# Editing a nanobody against a DUF4907 protein from Allomuricauda eckloniae

Our target is a DUF4907 domain-containing protein from Allomuricauda eckloniae, possibly just one domain of it: MLLYLISERGTKEKKSEFKVQVVATESGFGYQILNGEKILIKQDFIPAVQGDKPFATAKDAQLIGNLVAQKLSNGESPVVHLKEIENLNITLPLN

Our starting binder is a nanobody of 113 residues: QVQLQESGGGLVQAGGSLRLSCAASGNIFSLNTMGWYRQAPGKEREFVAAITPRGRTHYADSVKGRFTISRDNAKNTVYLQMNSLKPEDTAVYYCASDPPFYWGQGTQVTVSS

A model of the two together, with the target as the first chain:
Amino acid sequence: MLLYLISERGTKEKKSEFKVQVVATESGFGYQILNGEKILIKQDFIPAVQGDKPFATAKDAQLIGNLVAQKLSNGESPVVHLKEIENLNITLPLN
Amino acid sequence: QVQLQESGGGLVQAGGSLRLSCAASGNIFSLNTMGWYRQAPGKEREFVAAITPRGRTHYADSVKGRFTISRDNAKNTVYLQMNSLKPEDTAVYYCASDPPFYWGQGTQVTVSS
Repeated sequence: MLLYLISERGTKEKKSEFKVQVVATESGFGYQILNGEKILIKQDFIPAVQGDKPFATAKDAQLIGNLVAQKLSNGESPVVHLKEIENLNITLPLN
Repeated sequence: QVQLQESGGGLVQAGGSLRLSCAASGNIFSLNTMGWYRQAPGKEREFVAAITPRGRTHYADSVKGRFTISRDNAKNTVYLQMNSLKPEDTAVYYCASDPPFYWGQGTQVTVSS
């Protein structure tokens, strides 16, 4: 967002449009990224990891959701890389 | 179309207990995951607890062992029993229903030290 960079002292007072919502399912946790009231991203599984493995904890889903929301706020691609998963110590479900 | 009405909030001393209730209107309660979220002043809203249609429960680590979520499908009501309350639990507590996501208006819980 170019406007927030120009007024960086004032931009820190504005709320981000991107909100993270942790959701629970029968098998674990996922996250949603909202822009206003619209679901922009629905991610039920840990990104960048082989298989359909849900997050084991609400904390892990929140951490990755926050990373994605931050990327979007910076005008970056919302792609999550395996190294980012590792650096945040996300718990991976066994077998 | 779904309305969620929270009740049971209030002021309580640390170490005390409260039971929150959330009555749902509409015909989809038994098919939905019901949950509780909370928002403390100056913080983002965070997940607290959920109970799925099959009865699976999930909790934030910060409340495990102290809070218990339950549901009564005959009454379209979800409950949050909050024990051993801490000042850090002070927040507005929101009931939620998913899918689709519907939110209640919130009920204030204040835990005094």

Let's look at the site. The target presents a strand running from Gln21 to Ala24, then a loop carrying Thr25 and Glu26, which returns to a strand at Phe29. The nanobody meets the loop with CDR2, and the first strand with CDR3 and its framework. Binder Tyr37 hydrogen-bonds to the backbone of target Val22, while binder Phe47 rests against target Val22, Ala24, Phe29 and Ala58.

The structures and binding effects we discuss are all computed, and none comes from a measurement. We number each chain sequentially, without an antibody numbering scheme. Each round edits the best design so far, which we call the current lead.

## Arg54 to Phe

Binder Arg54, in CDR2, lies against target Glu26 and hydrogen-bonds to it through its own backbone. We build the Phe variant from the starting design, and it is predicted to be a much weaker binder.

It has no reliable placement on the target, so we cannot read new contacts. Phe keeps the backbone but loses the positive charge, which probably suits the acidic Glu26. We drop the edit.

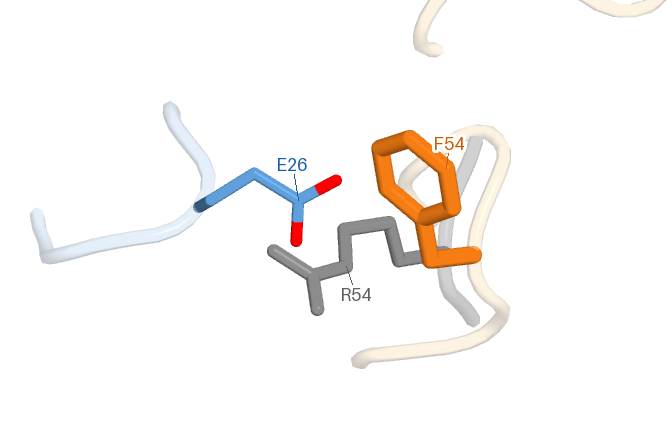
Arg54 to Phe near target Glu26, overlaid on the earlier pose, with the old side chain gray, the new one orange and target residues blue. Here and below, any dashes link polar atoms that lie close in one sampled model; a bond that most other predictions lack is treated as absent in the text.

## Phe101 to Asn

Over in CDR3, the ring of binder Phe101 rests on target Gln21 and Val23. With Asn here, the nanobody is predicted to bind more loosely than the current lead.

The binding position becomes uncertain. A small polar amide is plausibly a poor cover for the nonpolar Val23, and Phe stays.

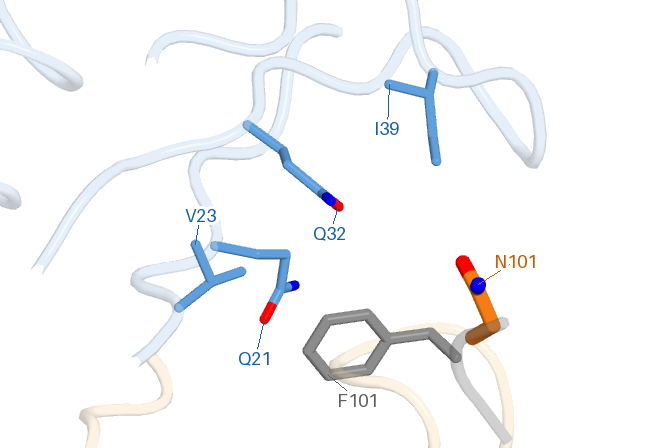
Phe101 to Asn, with target Gln21, Val23, Gln32 and Ile39.

## Phe101 to Lys

Next, Lys replaces that same ring over target Gln21 and Val23. Against the current lead, this is predicted to leave a far poorer binder.

No dependable pose emerges. Lys has a hydrocarbon stem, but its flexibility and charged tip may fit this uncharged patch badly. We set it aside.

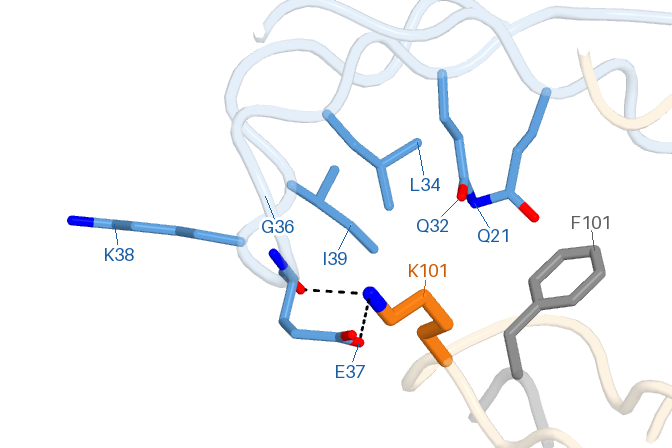
Phe101 to Lys, with target residues including Gln21, Gln32, Leu34, Glu37 and Ile39.

## Phe101 to Ser

What if binder Phe101 gives way to the little hydroxyl side chain of Ser? The complex is expected to form less readily.

Again the placement is unclear. Ser probably leaves bare much of the surface that the ring covers on target Gln21 and Val23. The current lead stands.

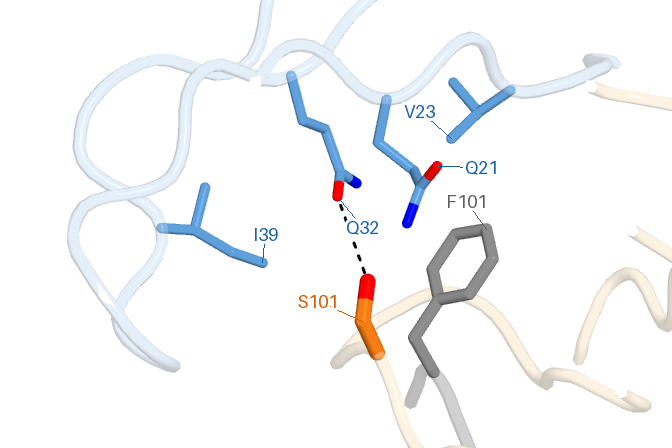
Phe101 to Ser beside target Gln21, Val23, Gln32 and Ile39.

## Phe101 to Val

Val offers a shorter, branched, nonpolar side chain in place of the ring on target Gln21 and Val23. Its predicted affinity comes out far behind the current lead's.

We get no trustworthy pose and keep Phe. Being hydrophobic is apparently not enough, so reach or loop shape may matter too.

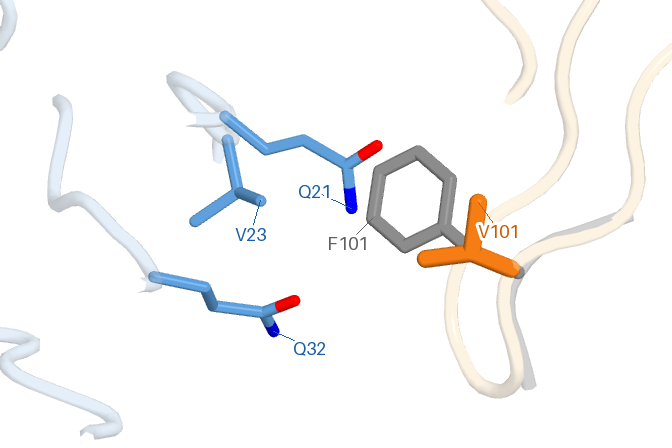
Phe101 to Val, overlaid on the earlier pose, with target Gln21, Val23 and Gln32.

## Phe101 to Tyr

Tyr adds one hydroxyl to the ring that meets target Gln21 and Val23. In the calculation, this variant behaves as a severely compromised binder.

Its position on the target is unresolved. The hydroxyl may lack room or a partner, but no contacts explain so large a loss. Phe stays.

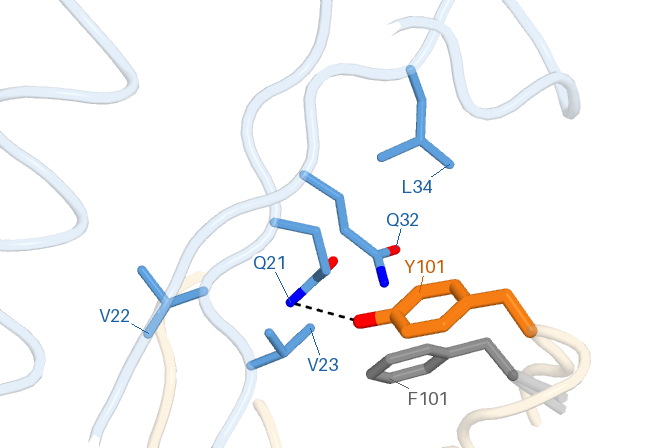
Phe101 to Tyr, with target Gln21, Val22, Val23, Gln32 and Leu34.

## Pro53 to Ser, Arg54 to His and Phe101 to Ile

This round edits two binder loops. Pro53 grazes target Glu26, Arg54 lies against it, and Phe101 covers target Gln21 and Val23. Built from the current lead, the triple variant is predicted to bind much more weakly.

It finds no convincing pose. A looser CDR2, a reduced charge and a missing ring could each contribute, and we cannot separate them. None is kept.

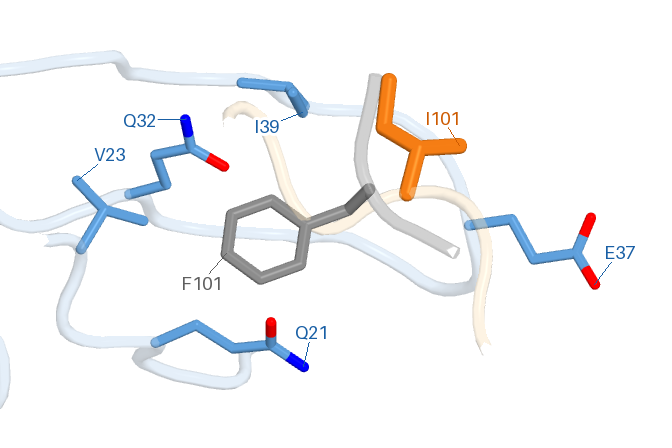
The Phe101 to Ile edit, with target Gln21, Val23, Gln32, Glu37 and Ile39.

## Ala50 to Tyr

Binder Ala50, in CDR2, makes only glancing contact with target Ala24. With Tyr in its place, predicted binding is far looser.

The variant cannot be placed with confidence. A light contact need not mean spare room, and the ring probably crowds the target strand. We keep Ala.

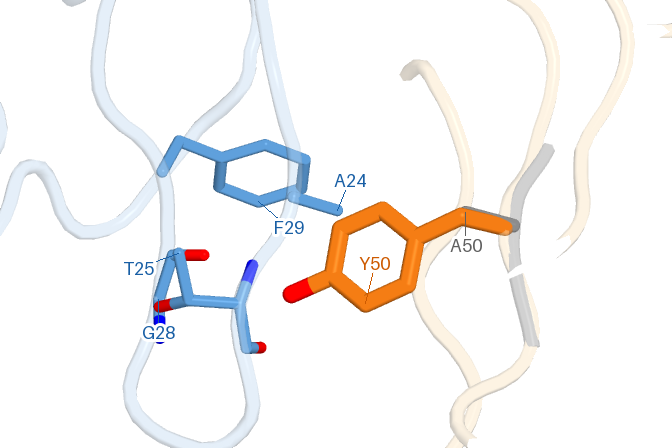
Ala50 to Tyr, overlaid on the earlier pose, with target Ala24, Thr25, Gly28 and Phe29.

## Arg56 to Ser

Binder Arg56, also in CDR2, hydrogen-bonds to the backbone of target Glu26. Against the current lead, the edit to Ser is predicted to give a better binder.

Ser keeps that bond and adds one to the Glu26 side chain. Nearby, binder His58 gains a hydrogen bond to the Glu26 backbone and a contact with target Ser27. The short hydroxyl side chain seems to let the loops nestle together, even though we give up a positive charge. This becomes the current lead.

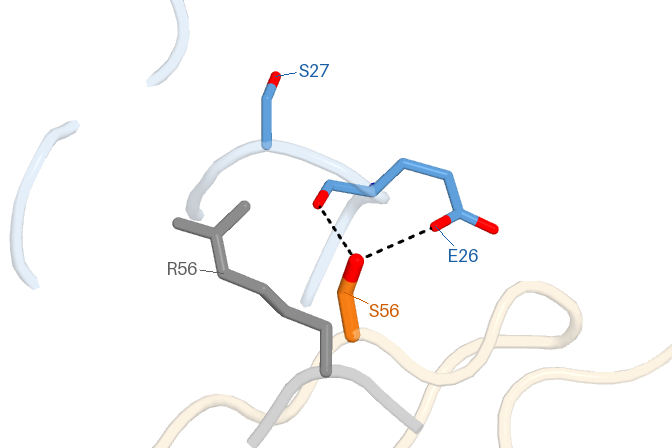
Arg56 to Ser, with target Glu26 and Ser27.

## His58 to Lys, Pro99 to Asn and Phe101 to Pro

Binder His58, in CDR2, now touches target Ala24, Ser27, Gly28 and Phe29, and hydrogen-bonds to the backbones of Thr25 and Glu26. In CDR3, Pro99 has no steady contact, and Phe101 sits on target Gln21 and Val23. If we make all three edits, the complex is expected to form more readily.

Lys58 holds on to target Ala24, Gly28, Phe29 and the Glu26 backbone, but lets go of Thr25 and Ser27. Asn99 reaches target Ile39, and Pro101 settles against a different patch, target Leu34, Glu37 and Ile39.

The effects spread. Binder Tyr37 now touches target Gln21, the backbone of binder Ser97 hydrogen-bonds to Gln21, and framework Glu44 hydrogen-bonds to Asn66 on a target helix. Meanwhile, binder Phe47 loses target Ala24, and binder Arg54 loses its backbone bond to Glu26.

Moving the proline probably reshapes CDR3, which could explain why Phe101 is dispensable in this setting. No single edit can take the credit, and we carry all three into the current lead.

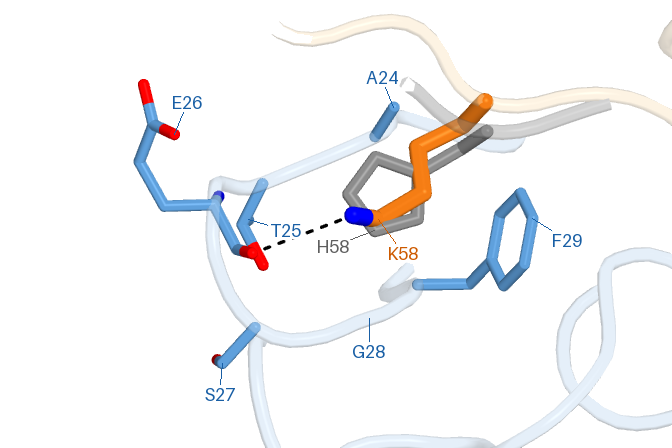
The His58 to Lys edit, with the target stretch from Ala24 to Phe29.

## Asn99 to Phe

Binder Asn99 leans on target Ile39, and we exchange it for Phe. The predicted affinity falls well behind that of the current lead.

Phe still touches Ile39, but binder Pro101 loses target Glu37. Perhaps the ring nudges CDR3 out of position, although that modest change hardly explains the size of the drop. Asn stays.

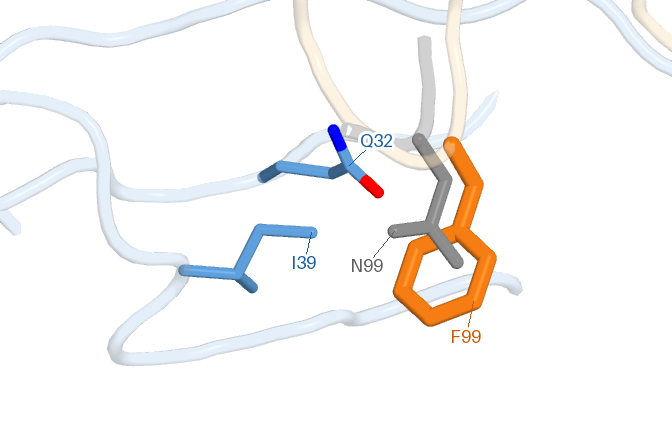
Asn99 to Phe, with target Gln32 and Ile39.

## Ser97 to Tyr

Binder Ser97, in CDR3, hydrogen-bonds to target Gln21 through its backbone. The Tyr variant is modelled as a badly compromised binder.

The bond disappears, and Tyr only brushes Gln21. Binder Trp103 picks up target Leu34, but Asn99 loses target Ile39 and Pro101 loses target Glu37. The added bulk appears to displace the loop, showing how a side chain can matter to a backbone contact. We keep Ser.

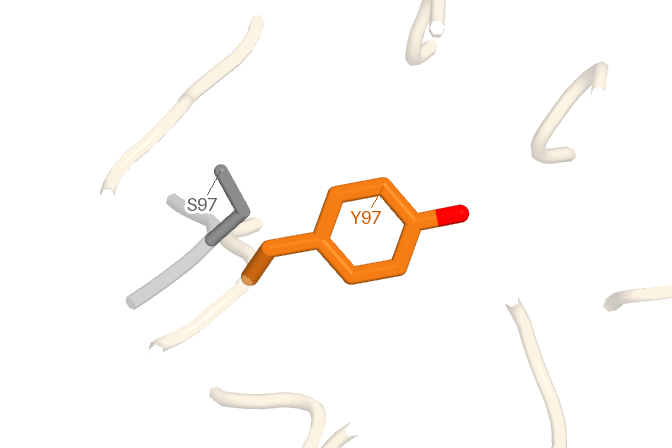
Ser97 to Tyr, with no target residue close enough to be drawn.

## Thr33 to Asp

In CDR1, binder Thr33 just skims target Ala24. The Asp variant, built from the current lead, is predicted to be the weaker binder by a wide margin.

No reliable pose remains. A carboxylate is probably costly to shield from water beside this nonpolar stretch of strand, and we discard the edit.

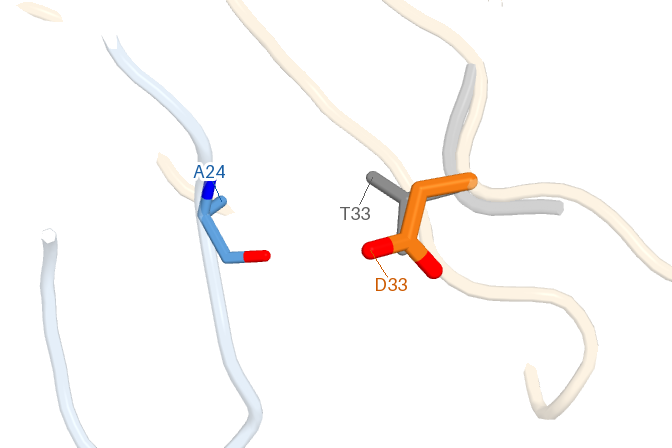
Thr33 to Asp, overlaid on the earlier pose, with target Ala24.

## Thr33 to Ile, Ala50 to Ile and Tyr102 to Pro

Binder Thr33 and Ala50 both graze target Ala24, while Tyr102, in CDR3, lightly touches target Glu37. With these three edits, the nanobody is predicted to bind far more loosely.

Its placement is uncertain. The isoleucines could crowd Ala24, or the proline could distort CDR3, and this round cannot tell us which. We take none forward.

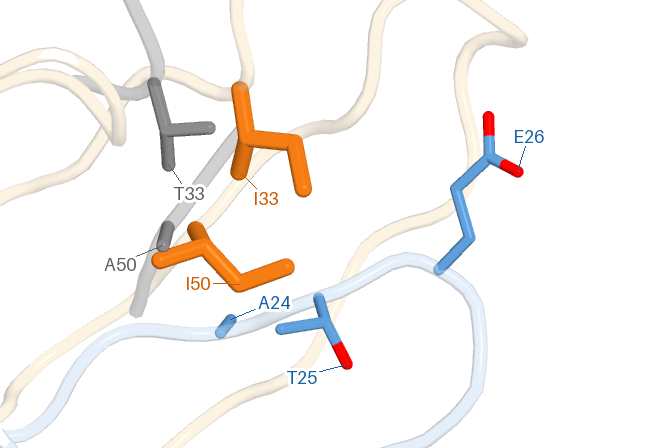
Thr33 to Ile and Ala50 to Ile, with target Ala24, Thr25 and Glu26.

## Thr33 to Arg

Now a long, positive side chain replaces binder Thr33 at its light contact with target Ala24. Against the current lead, Arg is predicted to leave a much poorer binder.

There is no dependable pose to inspect. With both charges faring badly, this spot seems to prefer something compact and neutral. Thr stays.

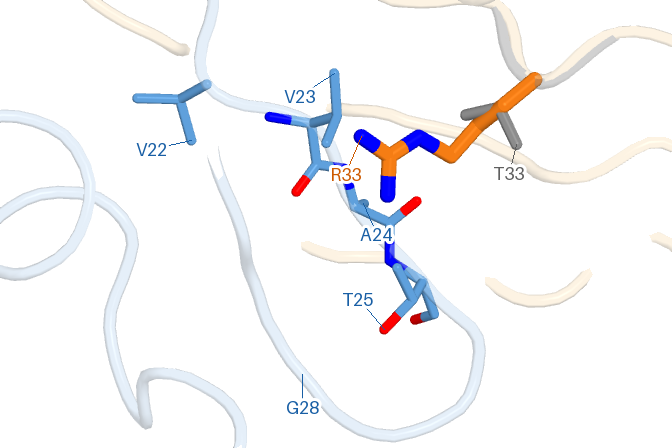
Thr33 to Arg, overlaid on the earlier pose, with target Val22 through Thr25 and Gly28.

## Thr33 to Pro, Pro101 to Gly and Tyr102 to Arg

Binder Thr33 skims target Ala24, Pro101 rests on target Leu34, Glu37 and Ile39, and Tyr102 brushes Glu37. If all three change, the complex is expected to form much less readily.

The pose is again unresolved. Gly removes a ring that both stiffens CDR3 and touches the target, but either other edit could be responsible. The current lead stands.

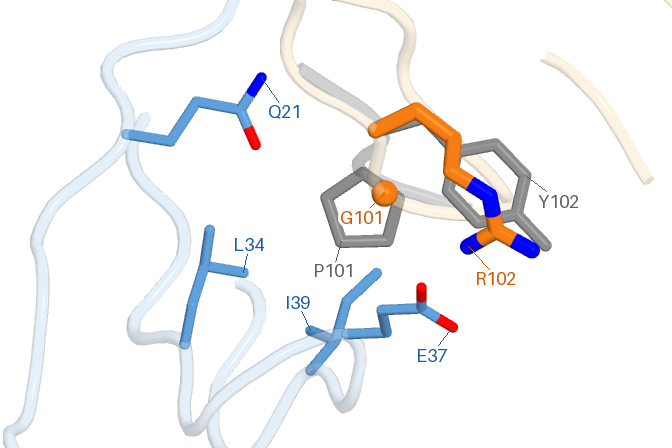
Pro101 to Gly and Tyr102 to Arg, overlaid on the earlier pose, with target Gln21, Leu34, Glu37 and Ile39.

## Ala50 to Gly

Here we remove the methyl group of binder Ala50, which grazes target Ala24. The predicted affinity comes out ahead of the current lead's.

Gly itself still makes only slight contact. However, binder Thr33 now sits against target Val23 and Ala24, and binder Glu44 adds a hydrogen bond to target Gln62. Losing the methyl probably lets the surfaces close up, which fits the poor showing of Tyr here. This becomes the current lead.

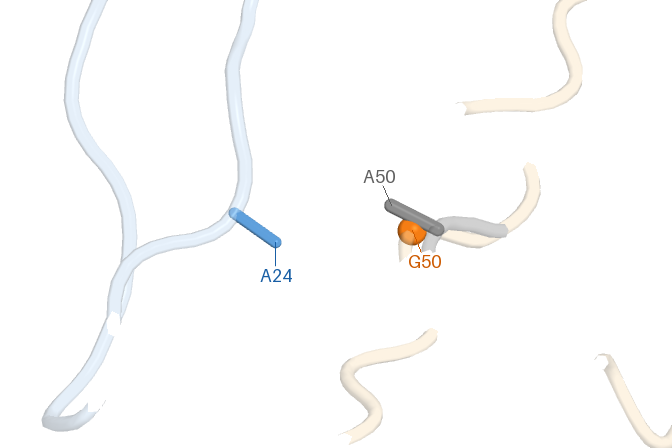
Ala50 to Gly, with target Ala24.

## Thr52 to Lys

Binder Thr52, in CDR2, touches target Thr25 and Glu26 and hydrogen-bonds to Glu26. The Lys variant behaves, in the prediction, as a greatly weakened binder.

It has no reliable placement. Lys could in principle pair with a glutamate, but it probably overshoots where the short Thr fits. We keep Thr.

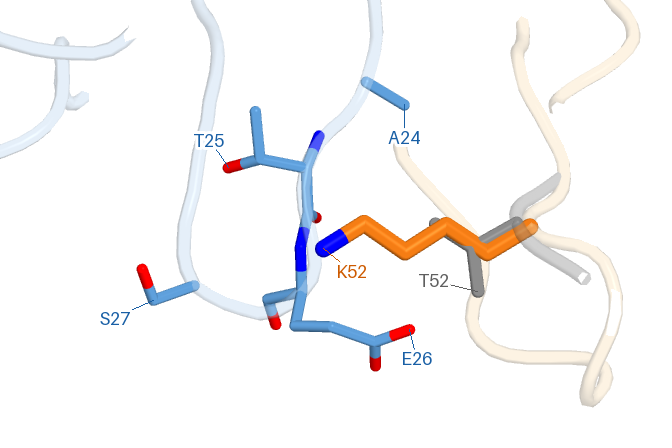
Thr52 to Lys, overlaid on the earlier pose, with target Ala24, Thr25, Glu26 and Ser27.

## The resulting design

The best design overall carries Ala50 to Gly, Arg56 to Ser, His58 to Lys, Pro99 to Asn and Phe101 to Pro. It is predicted to bind far better than the start, and its interface is modelled with confidence.

Its sequence is: QVQLQESGGGLVQAGGSLRLSCAASGNIFSLNTMGWYRQAPGKEREFVAGITPRGSTKYADSVKGRFTISRDNAKNTVYLQMNSLKPEDTAVYYCASDNPPYWGQGTQVTVSS

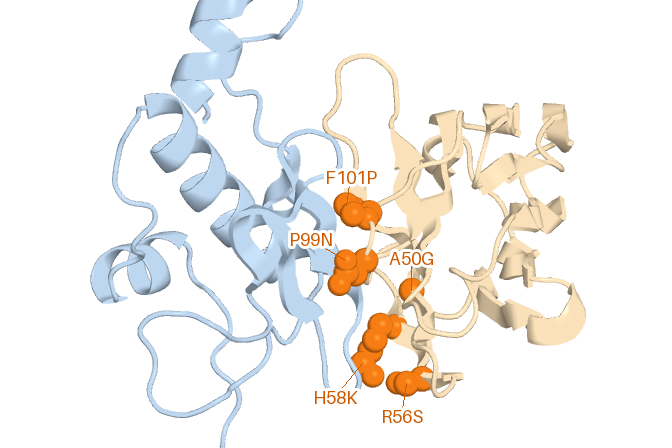
The whole final complex, with the target pale blue, the binder pale orange and the side chains that differ from the start as orange spheres.

So what does this target want? Along its strand from Gln21 to Ala24, the predictions favor a close approach, with compact, neutral Thr33, Gly50 and Ser97 on the binder. Binder Tyr37 and Phe47 supply aromatic surface around target Val22, Trp103 meets target Gln21, and Glu44 hydrogen-bonds to target Gln62 and Asn66.

At the target's Glu26 loop, they favor a short hydrogen-bonding Thr52, with Arg54 alongside and Lys58 bonding to the target backbone. Ser is preferred to Arg at binder position 56, although its contacts are not among those of the final model.

On the other side, they favor a CDR3 that lays Asn99 on target Ile39 and Pro101 on target Leu34, Glu37 and Ile39, with Asp98 meeting target Val23 and Gln32. Remember that Lys58, Asn99 and Pro101 are supported as a set, and that every lone replacement tried for Phe101 loses ground.

The predictions argue against charge at binder position 33, Lys at 52, and aromatic rings at 50, 54, 97 or 99. Across this site, they favor a snug fit over added bulk.